The target was a SnoaL-like domain-containing protein from Actinomycetospora.

Target sequence: MSSSEAVAVARRLYEGFAARDTAAIGAMLHPEVRVYQAGDLPWAGTYEGPAGVGEFLRALLGHVDPRVEIVDLFAAGDAVVQIGRSRGKALATGRPFDASEVHVLRIRDGLVARFEAFVDVAAFRRALS

Starting nanobody, numbered sequentially along the chain: EVKLVESGGGLVQPGGSLRLSCAASGSSSPLFRMGWYRQTPGKQRDLVADILNDGITRYGDSVKGRFTISRDNTKNTVYLQMNSLKPEDTAVYYCYGIELLGGAYWGQGTQVTVSS

A model of the two together, with the target as the first chain:
């Protein structure tokens, strides 16, 4: 699979997330998919399989209403790197956040096999408190 | 518990055909995605084909035009028609299925051997 094809898969994932389209997201998941969220956040940790992705999304969207703004999206070897911002409000407090972020994705067989998220934890923590 | 049972493997000559079936039991609804991976000794599993519950299909590059995947949602069963078989198609074929943002399941595998 070419680098441009891998970036296209990643872009479609972000479109599905923006639309909160669980079927579109689900259709893009490798059966052995793994999600990792770094940082001291209520949705942090490792989530295994498509069920793990479901749990990750429920934890994330149960605390915050984020919109991802992609600044750059490019292939680096067999990875796709997203550099951008996560903006929104924390649900419990109503406080806004605007956090820098990096995502590293790995695409296998045209499906998302890995999704690793690294964010400005302090920005989220201020909004959640 | 969802279980996947493959059938239809065997020995066939080059140029021949086989039809694999995989039935899912223990699920109250059709699986979101069903399909097949294959593995040859010393190699990683490769996608053969899969199909969503709405009929959208994907095929591995090496099988496009020769293999056809289909499913019967009322029987929760996926089928793989394999035509124009080549020795490089020799592998263990594993059925898999995925619930929407839910469990992922694998069959035990069925051997396909393409040899004179």
């Amino acid at each position: 699979m070419s680098s441009s094809e891998a970036v296209a898969v990643a872009r479609r994932l972000y479109e599905g997330f923006a639309a909160r389209d669980t079927a579109a997201i689900g259709a893009m998941l490798h059966p052995e998919v793994r999600v990792y969220q770094a940082g001291d956040l209520p949705w942090a940790g490792t989530y295994e399989g498509p069920a793990g992705v479901g749990e990750f999304l429920r934890a994330l969207l149960g605390h915050v209403d984020p919109r991802v703004e992609i600044v750059d999206l490019f292939a680096a070897g067999d990875a796709v790197v997203q550099i951008g911002r996560s903006r929104g409000k924390a649900l419990a407090t109503g406080r806004p956040f605007d956090a820098s972020e990096v995502h590293v994705l790995r695409i296998r067989d045209g499906l998302v096999a890995r999704f690793e998220a690294f964010v400005d934890v302090a920005a989220f923590r201020r909004a959640l408190s | 518990e969802v279980k996947l049972v493959e059938s239809g493997g065997g020995l066939v000559q080059p140029g021949g055909s086989l039809r694999l079936s995989c039935a899912a039991s223990g699920s109250s609804s059709p699986l979101f995605r069903m399909g097949w991976y294959r593995q040859t000794p010393g190699k990683q599993r490769d996608l053969v084909a899969d199909i969503l519950n709405d009929g959208i299909t994907r095929y591995g590059d090496s099988v496009k035009g020769r293999f056809t995947i289909s499913r019967d949602n009322t029987k929760n069963t996926v089928y793989l028609q394999m035509n124009s078989l080549k020795p490089e198609d020799t592998a263990v074929y594993y059925c898999y299925g995925i619930e929407l943002l839910g469990g992922a399941y694998w069959g035990q595998g069925t051997q396909v051997t393409v040899s004179s």

All structures and binding effects described here were computed, not measured.

## Variant 1: R58L+G102Y+A104T

In the starting nanobody, R58 hydrogen-bonded to the backbone of target D109 and lay against L111. Binder G102 shared a backbone hydrogen bond with target A51, while A104 grazed target P31 and P50. Predicted binding was reduced, and the starting design remained the incumbent. L58 still met target L111, Y102 reached the target's own R58, and T104 rested on target P50. Losing both hydrogen bonds probably outweighed the gains, which included a salt bridge from binder R45 to target E32.

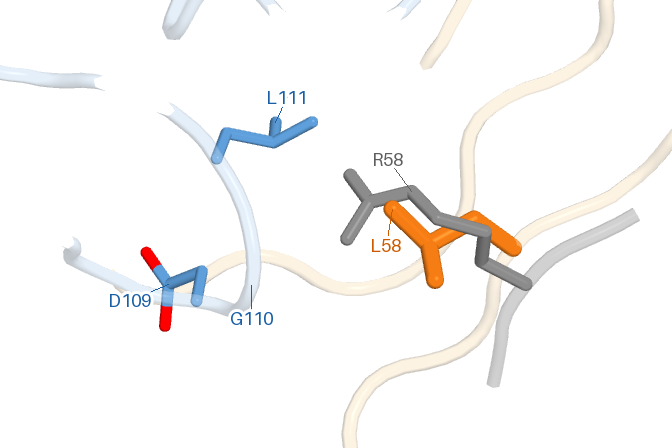
R58L beside target D109, G110 and L111, with the old side chain gray, the new one orange and target residues blue. Each close-up shows one of several predicted models, with close polar atoms joined by dashes; some don't hold up in repeat predictions, and the text doesn't count them.

## Variant 2: F32T+R58F+I98R

Binder F32 covered A23, G26 and A27 on a target helix, R58 bonded to target D109, and I98 contacted target P31 and P50. The variant was expected to be a much weaker binder. It could not be placed reliably on the target, although a charge introduced against prolines was one plausible cost.

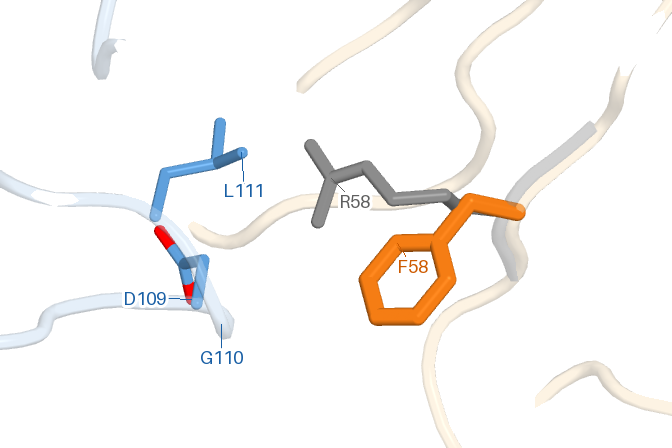
R58F near target D109 and L111, superimposed on the incumbent's pose.

## Variant 3: F32Y+E99L+A104I

Of the binder residues replaced, F32 lay on the target helix, E99 had no stable partner, and A104 brushed target P31 and P50. Predicted binding was greatly reduced. No dependable arrangement emerged, so contacts could not identify the cause.

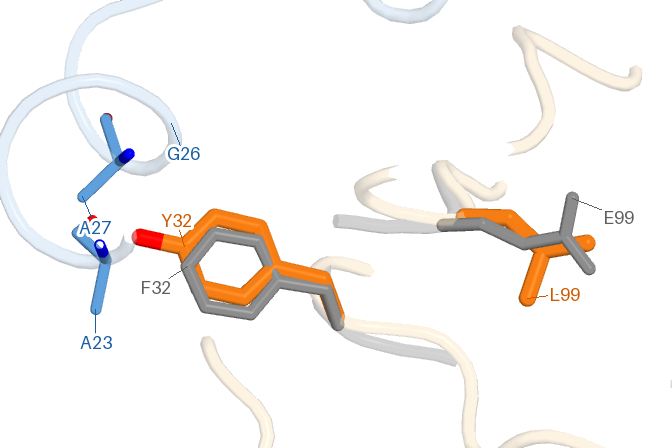
F32Y and E99L with target A23, G26 and A27, overlaid on the incumbent's pose.

## Variant 4: R58F+G102F

Phenylalanine replaced the binder residues that hydrogen-bonded to the backbones of target D109 and A51. A far weaker binder was predicted, with no well-defined complex. A phenyl ring cannot donate arginine's hydrogen bond, and the CDR3 loop may have needed glycine to approach target A51, but these effects were not separated.

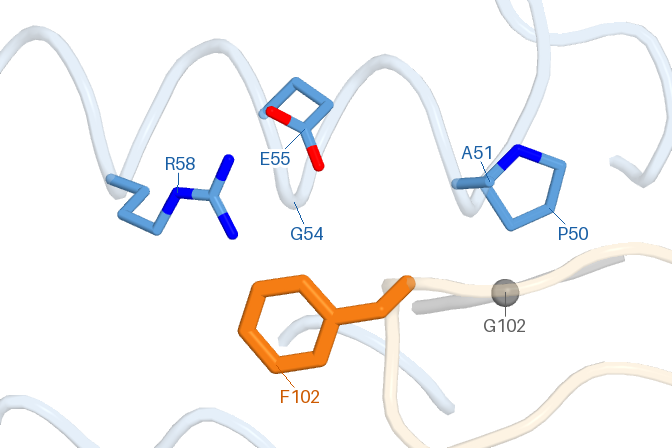
G102F with target P50, A51, G54, E55 and R58.

## Variant 5: F32M+L101I+G103I

Binder L101 sat among target T22, V53 and G54, while F32 covered the helix around target A27 and G103 skimmed target A51. Predicted binding fell sharply. The new contacts were unresolved, though β-branched isoleucines on either side of binder G102 might have distorted the loop.

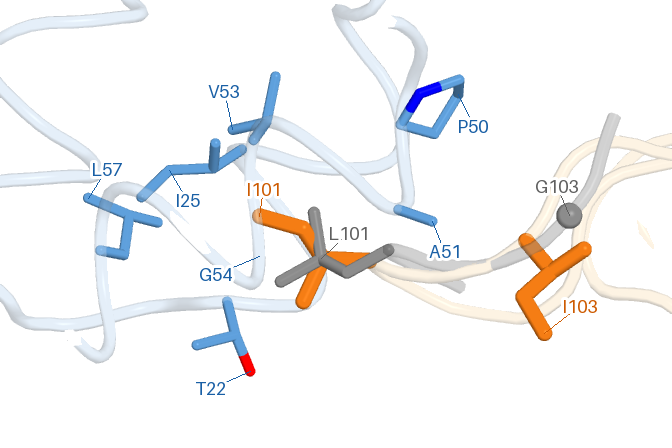
L101I and G103I among target residues including T22, A51, V53 and G54.

## Variant 6: R58Y+L100P+G102P

Binder R58 and G102 bonded to the target backbone, and L100 lightly touched target T22, A23 and G26. This combination was expected to bind much more weakly, and its placement was uncertain. Proline restricts the backbone and lacks an amide hydrogen, which may have been unsuitable at these CDR3 positions.

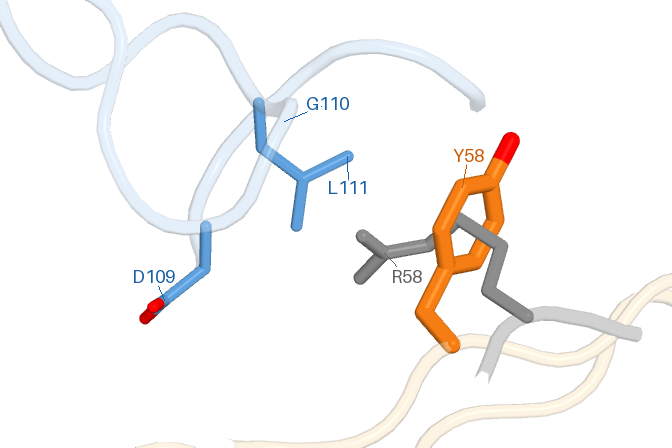
R58Y beside target D109, G110 and L111.

## Variant 7: F32Y+L52P

Binder F32 and L52 both rested on target A27, with F32 extending over A23 and G26. Predicted binding was reduced. Y32 retained only target A27, and P52 made no lasting contact. Binder L100 and L101 gained contact with target G26, apparently too little to offset the lost nonpolar packing.

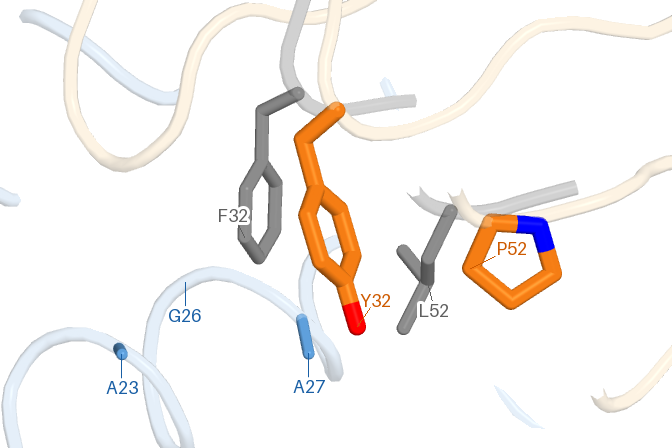
F32Y and L52P with target A23, G26 and A27.

## Variant 8: F32L+E99D+L100G

Binder F32 spanned target A23, G26 and A27, E99 lacked a steady partner, and L100 only grazed the same helix. The variant was expected to be a stronger binder and became the incumbent. L32 kept target G26 and A27, D99 stayed unengaged, and G100 brushed target G26 and P50. Binder A104 settled against target P31, while G102 lost its bond to target A51. A rearranged CDR3 may have helped, but the contacts did not clearly explain the gain.

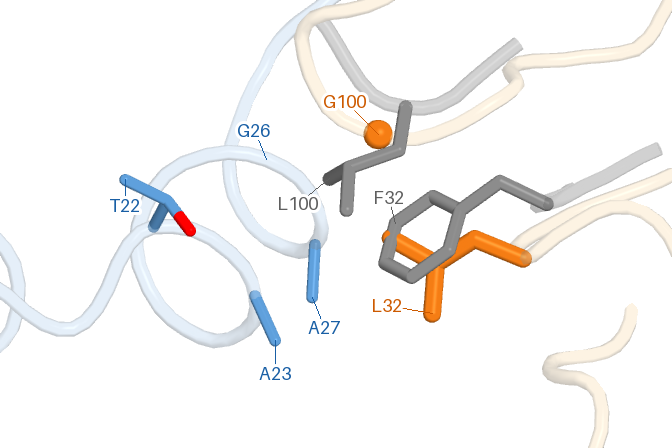
F32L and L100G with target T22, A23, G26 and A27.

## Variant 9: R33Y+R58Y+G100Q

In the new incumbent, R33 and R58 bonded to the backbones of target A27 and D109, respectively, and both touched target L111. Binder G100 made only glancing contact. Predicted binding was greatly reduced. No reliable complex formed in the model, perhaps because tyrosine could not reproduce arginine's flexible reach to backbone carbonyls.

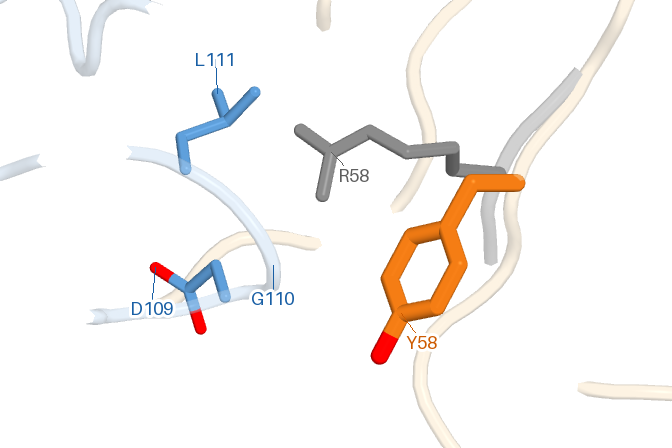
R58Y near target D109 and L111, placed on the incumbent's pose.

## Variant 10: L32V+R58Y+G103P

Binder L32 lay on target G26 and A27, R58 engaged target D109 and L111, and G103 skimmed target P50 and A51. A weaker binder was predicted. The nanobody shifted, with V32 adding target A23, Y58 moving to target H30 and P31, and P103 disengaged. Binder R33 exchanged its bond to target A27 for bonds to G26 and L29. Binder Y37 lost its hydrogen bond and packing with target H30, a likely cost alongside the bond lost at position 58.

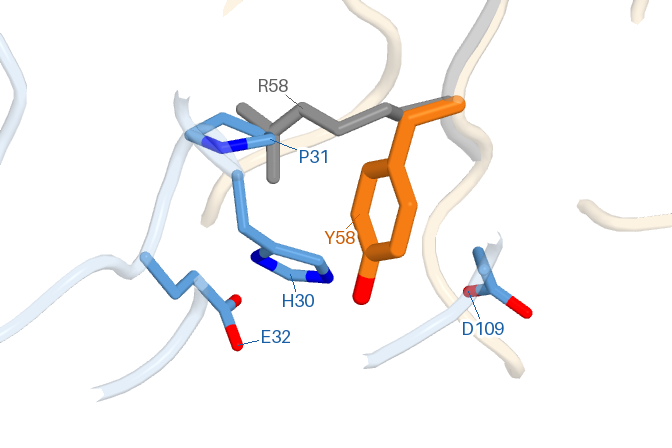
R58Y with target H30, P31, E32 and D109, the incumbent superimposed on the new pose.

## Variant 11: P30R+G103A

Binder P30 had no consistent target contact, and G103 lay at the edge of target P50 and A51. The variant was expected to be a far weaker binder. Its interface could not be defined, but the peripheral position of both residues suggested an effect on loop shape.

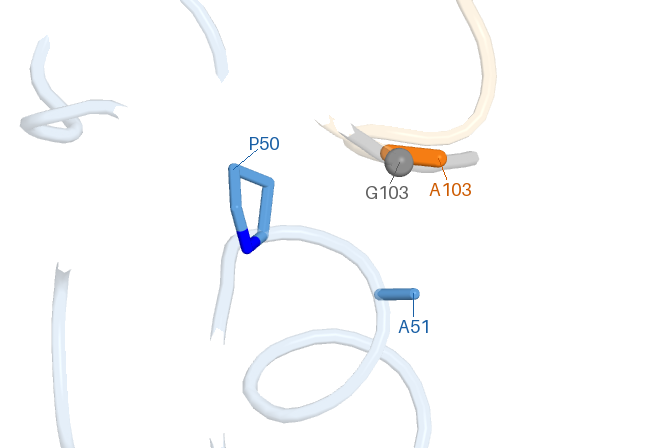
G103A near target P50 and A51, overlaid on the incumbent's pose.

## Variant 12: G100L+G103A

Both binder glycines made slight contact, G100 with target G26 and P50, and G103 with target P50 and A51. Predicted binding dropped steeply, leaving no trustworthy pose. Suspicion fell on G103A, shared with the preceding variant, although it was never tested alone.

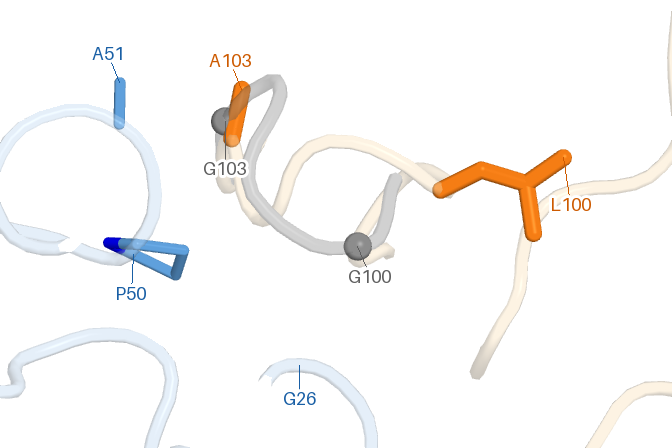
G100L and G103A with target G26, P50 and A51, shown on the incumbent's pose.

## Variant 13: L32F+Y96L+G103P

Binder L32 contacted target G26 and A27, Y96 leaned on target P31, and G103 brushed target P50 and A51. Predicted binding was improved, and all three substitutions were carried forward. F32 met target A23 and A27, L96 kept target P31, and P103 grazed target A51. Binder R33 switched its backbone bonding from target A27 to G26 and L29, and binder Q44 bonded to target R108. Bonds from binder Y37 to target H30 and binder R58 to target D109 were lost. Since variant 10 shared G103P and the R33 switch, the gain probably depended on the accompanying residues.

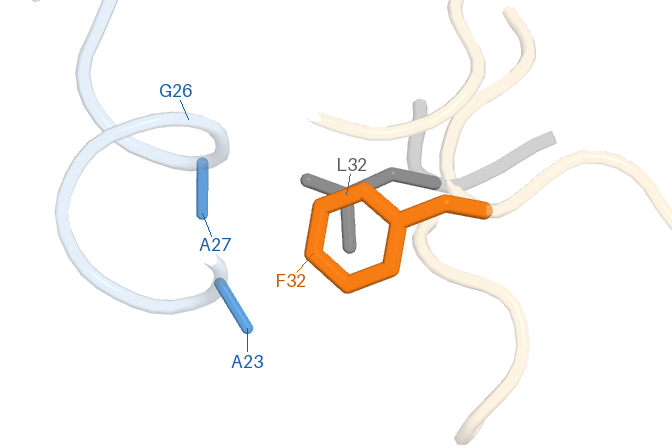
L32F against target A23, G26 and A27.

## Variant 14: R58N+L96Y+G102S

Binder R58 now bonded to the backbone of target A27 and touched L111, L96 met target P31, and G102 again bonded to target A51. A much weaker binder was expected, and no pose was convincing. Asparagine may have been too short to replace arginine, or serine may have disturbed the loop at glycine's position.

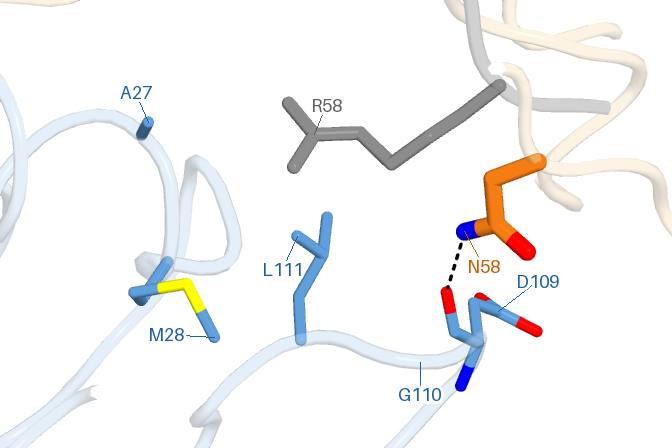
R58N with target A27, M28, D109 and L111.

## Variant 15: I56S+G100L

Binder I56 had no stable target partner, while G100 lightly touched target G26 and P50. Predicted binding was improved, making this variant the incumbent. S56 remained unengaged, but L100 nestled against target A23 and binder F32 regained target G26. Fuller nonpolar coverage of the helix was a plausible cause, though I56S may have contributed. The contrast with variant 12 showed that G100L had to be judged in context.

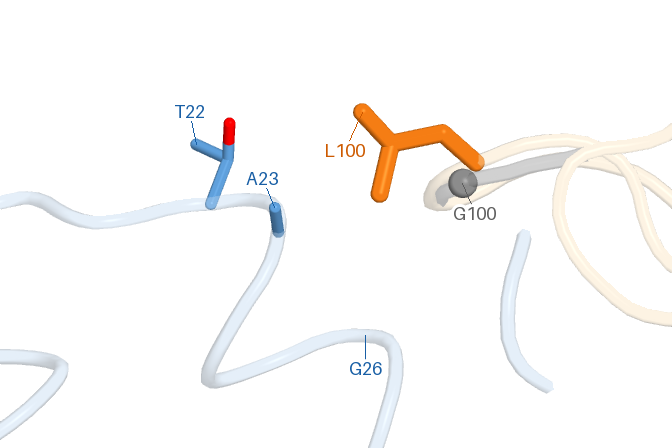
G100L beside target T22, A23 and G26.

## Variant 16: R33F+L96F+P103W

Binder R33 bonded to the backbone of target L29, L96 rested on target P31, and P103 skimmed target A51. Predicted binding was greatly reduced, and the incumbent was retained. The new contacts were indeterminate, but loss of arginine's bond and crowding by the aromatic rings were both possible causes.

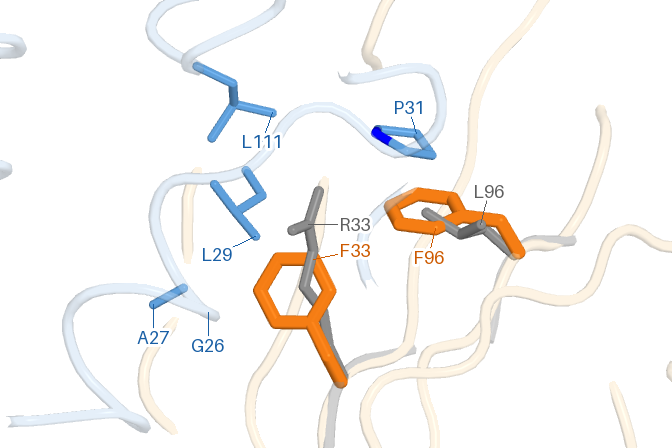
R33F and L96F with target A27, L29, P31 and L111, superimposed on the incumbent's pose.

## The resulting design

Variant 15 was the best overall and was expected to be a much stronger binder than the starting nanobody. Because positions 32 and 100 had reverted, its net change was I56S+Y96L+E99D+G103P.

Final sequence: EVKLVESGGGLVQPGGSLRLSCAASGSSSPLFRMGWYRQTPGKQRDLVADILNDGSTRYGDSVKGRFTISRDNTKNTVYLQMNSLKPEDTAVYYCLGIDLLGPAYWGQGTQVTVSS

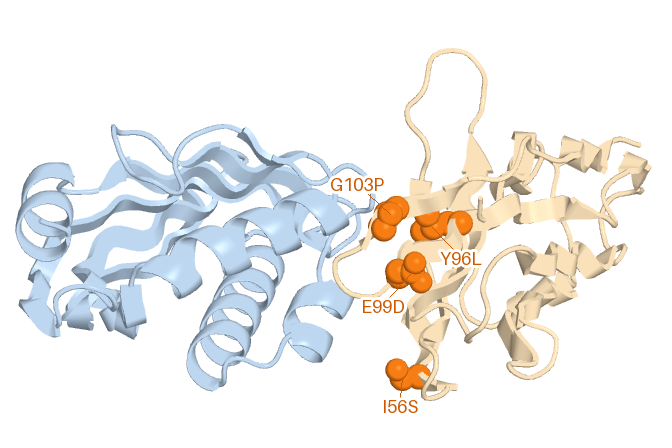
The final complex, with the target pale blue, the binder pale orange and side chains differing from the start as orange spheres.

The predictions favored nonpolar binder side chains over the target's small helical residues and prolines. Binder F32, L52 and L100 together covered target A23, G26 and A27, while L101 met target T22, V53 and G54. Binder Y37, L96, I98 and W106 surrounded target P31, with I98 also reaching P50.

The favored polar contacts involved backbone atoms. Binder R33, R58 and G102 bonded to the backbones of target L29, A27 and A51, respectively, and the framework backbone at R45 and L47 bonded to target R108 and D109. Binder D46 remained near the like-charged target D109, an untested liability.

Although no substitution was examined alone, the predictions favored keeping arginine at binder positions 33 and 58 and glycine at 102, since every variant replacing them fared worse. They also argued, more tentatively, against a charge at 98, proline at 52, and alanine, isoleucine or tryptophan at 103, where glycine and proline were both accommodated.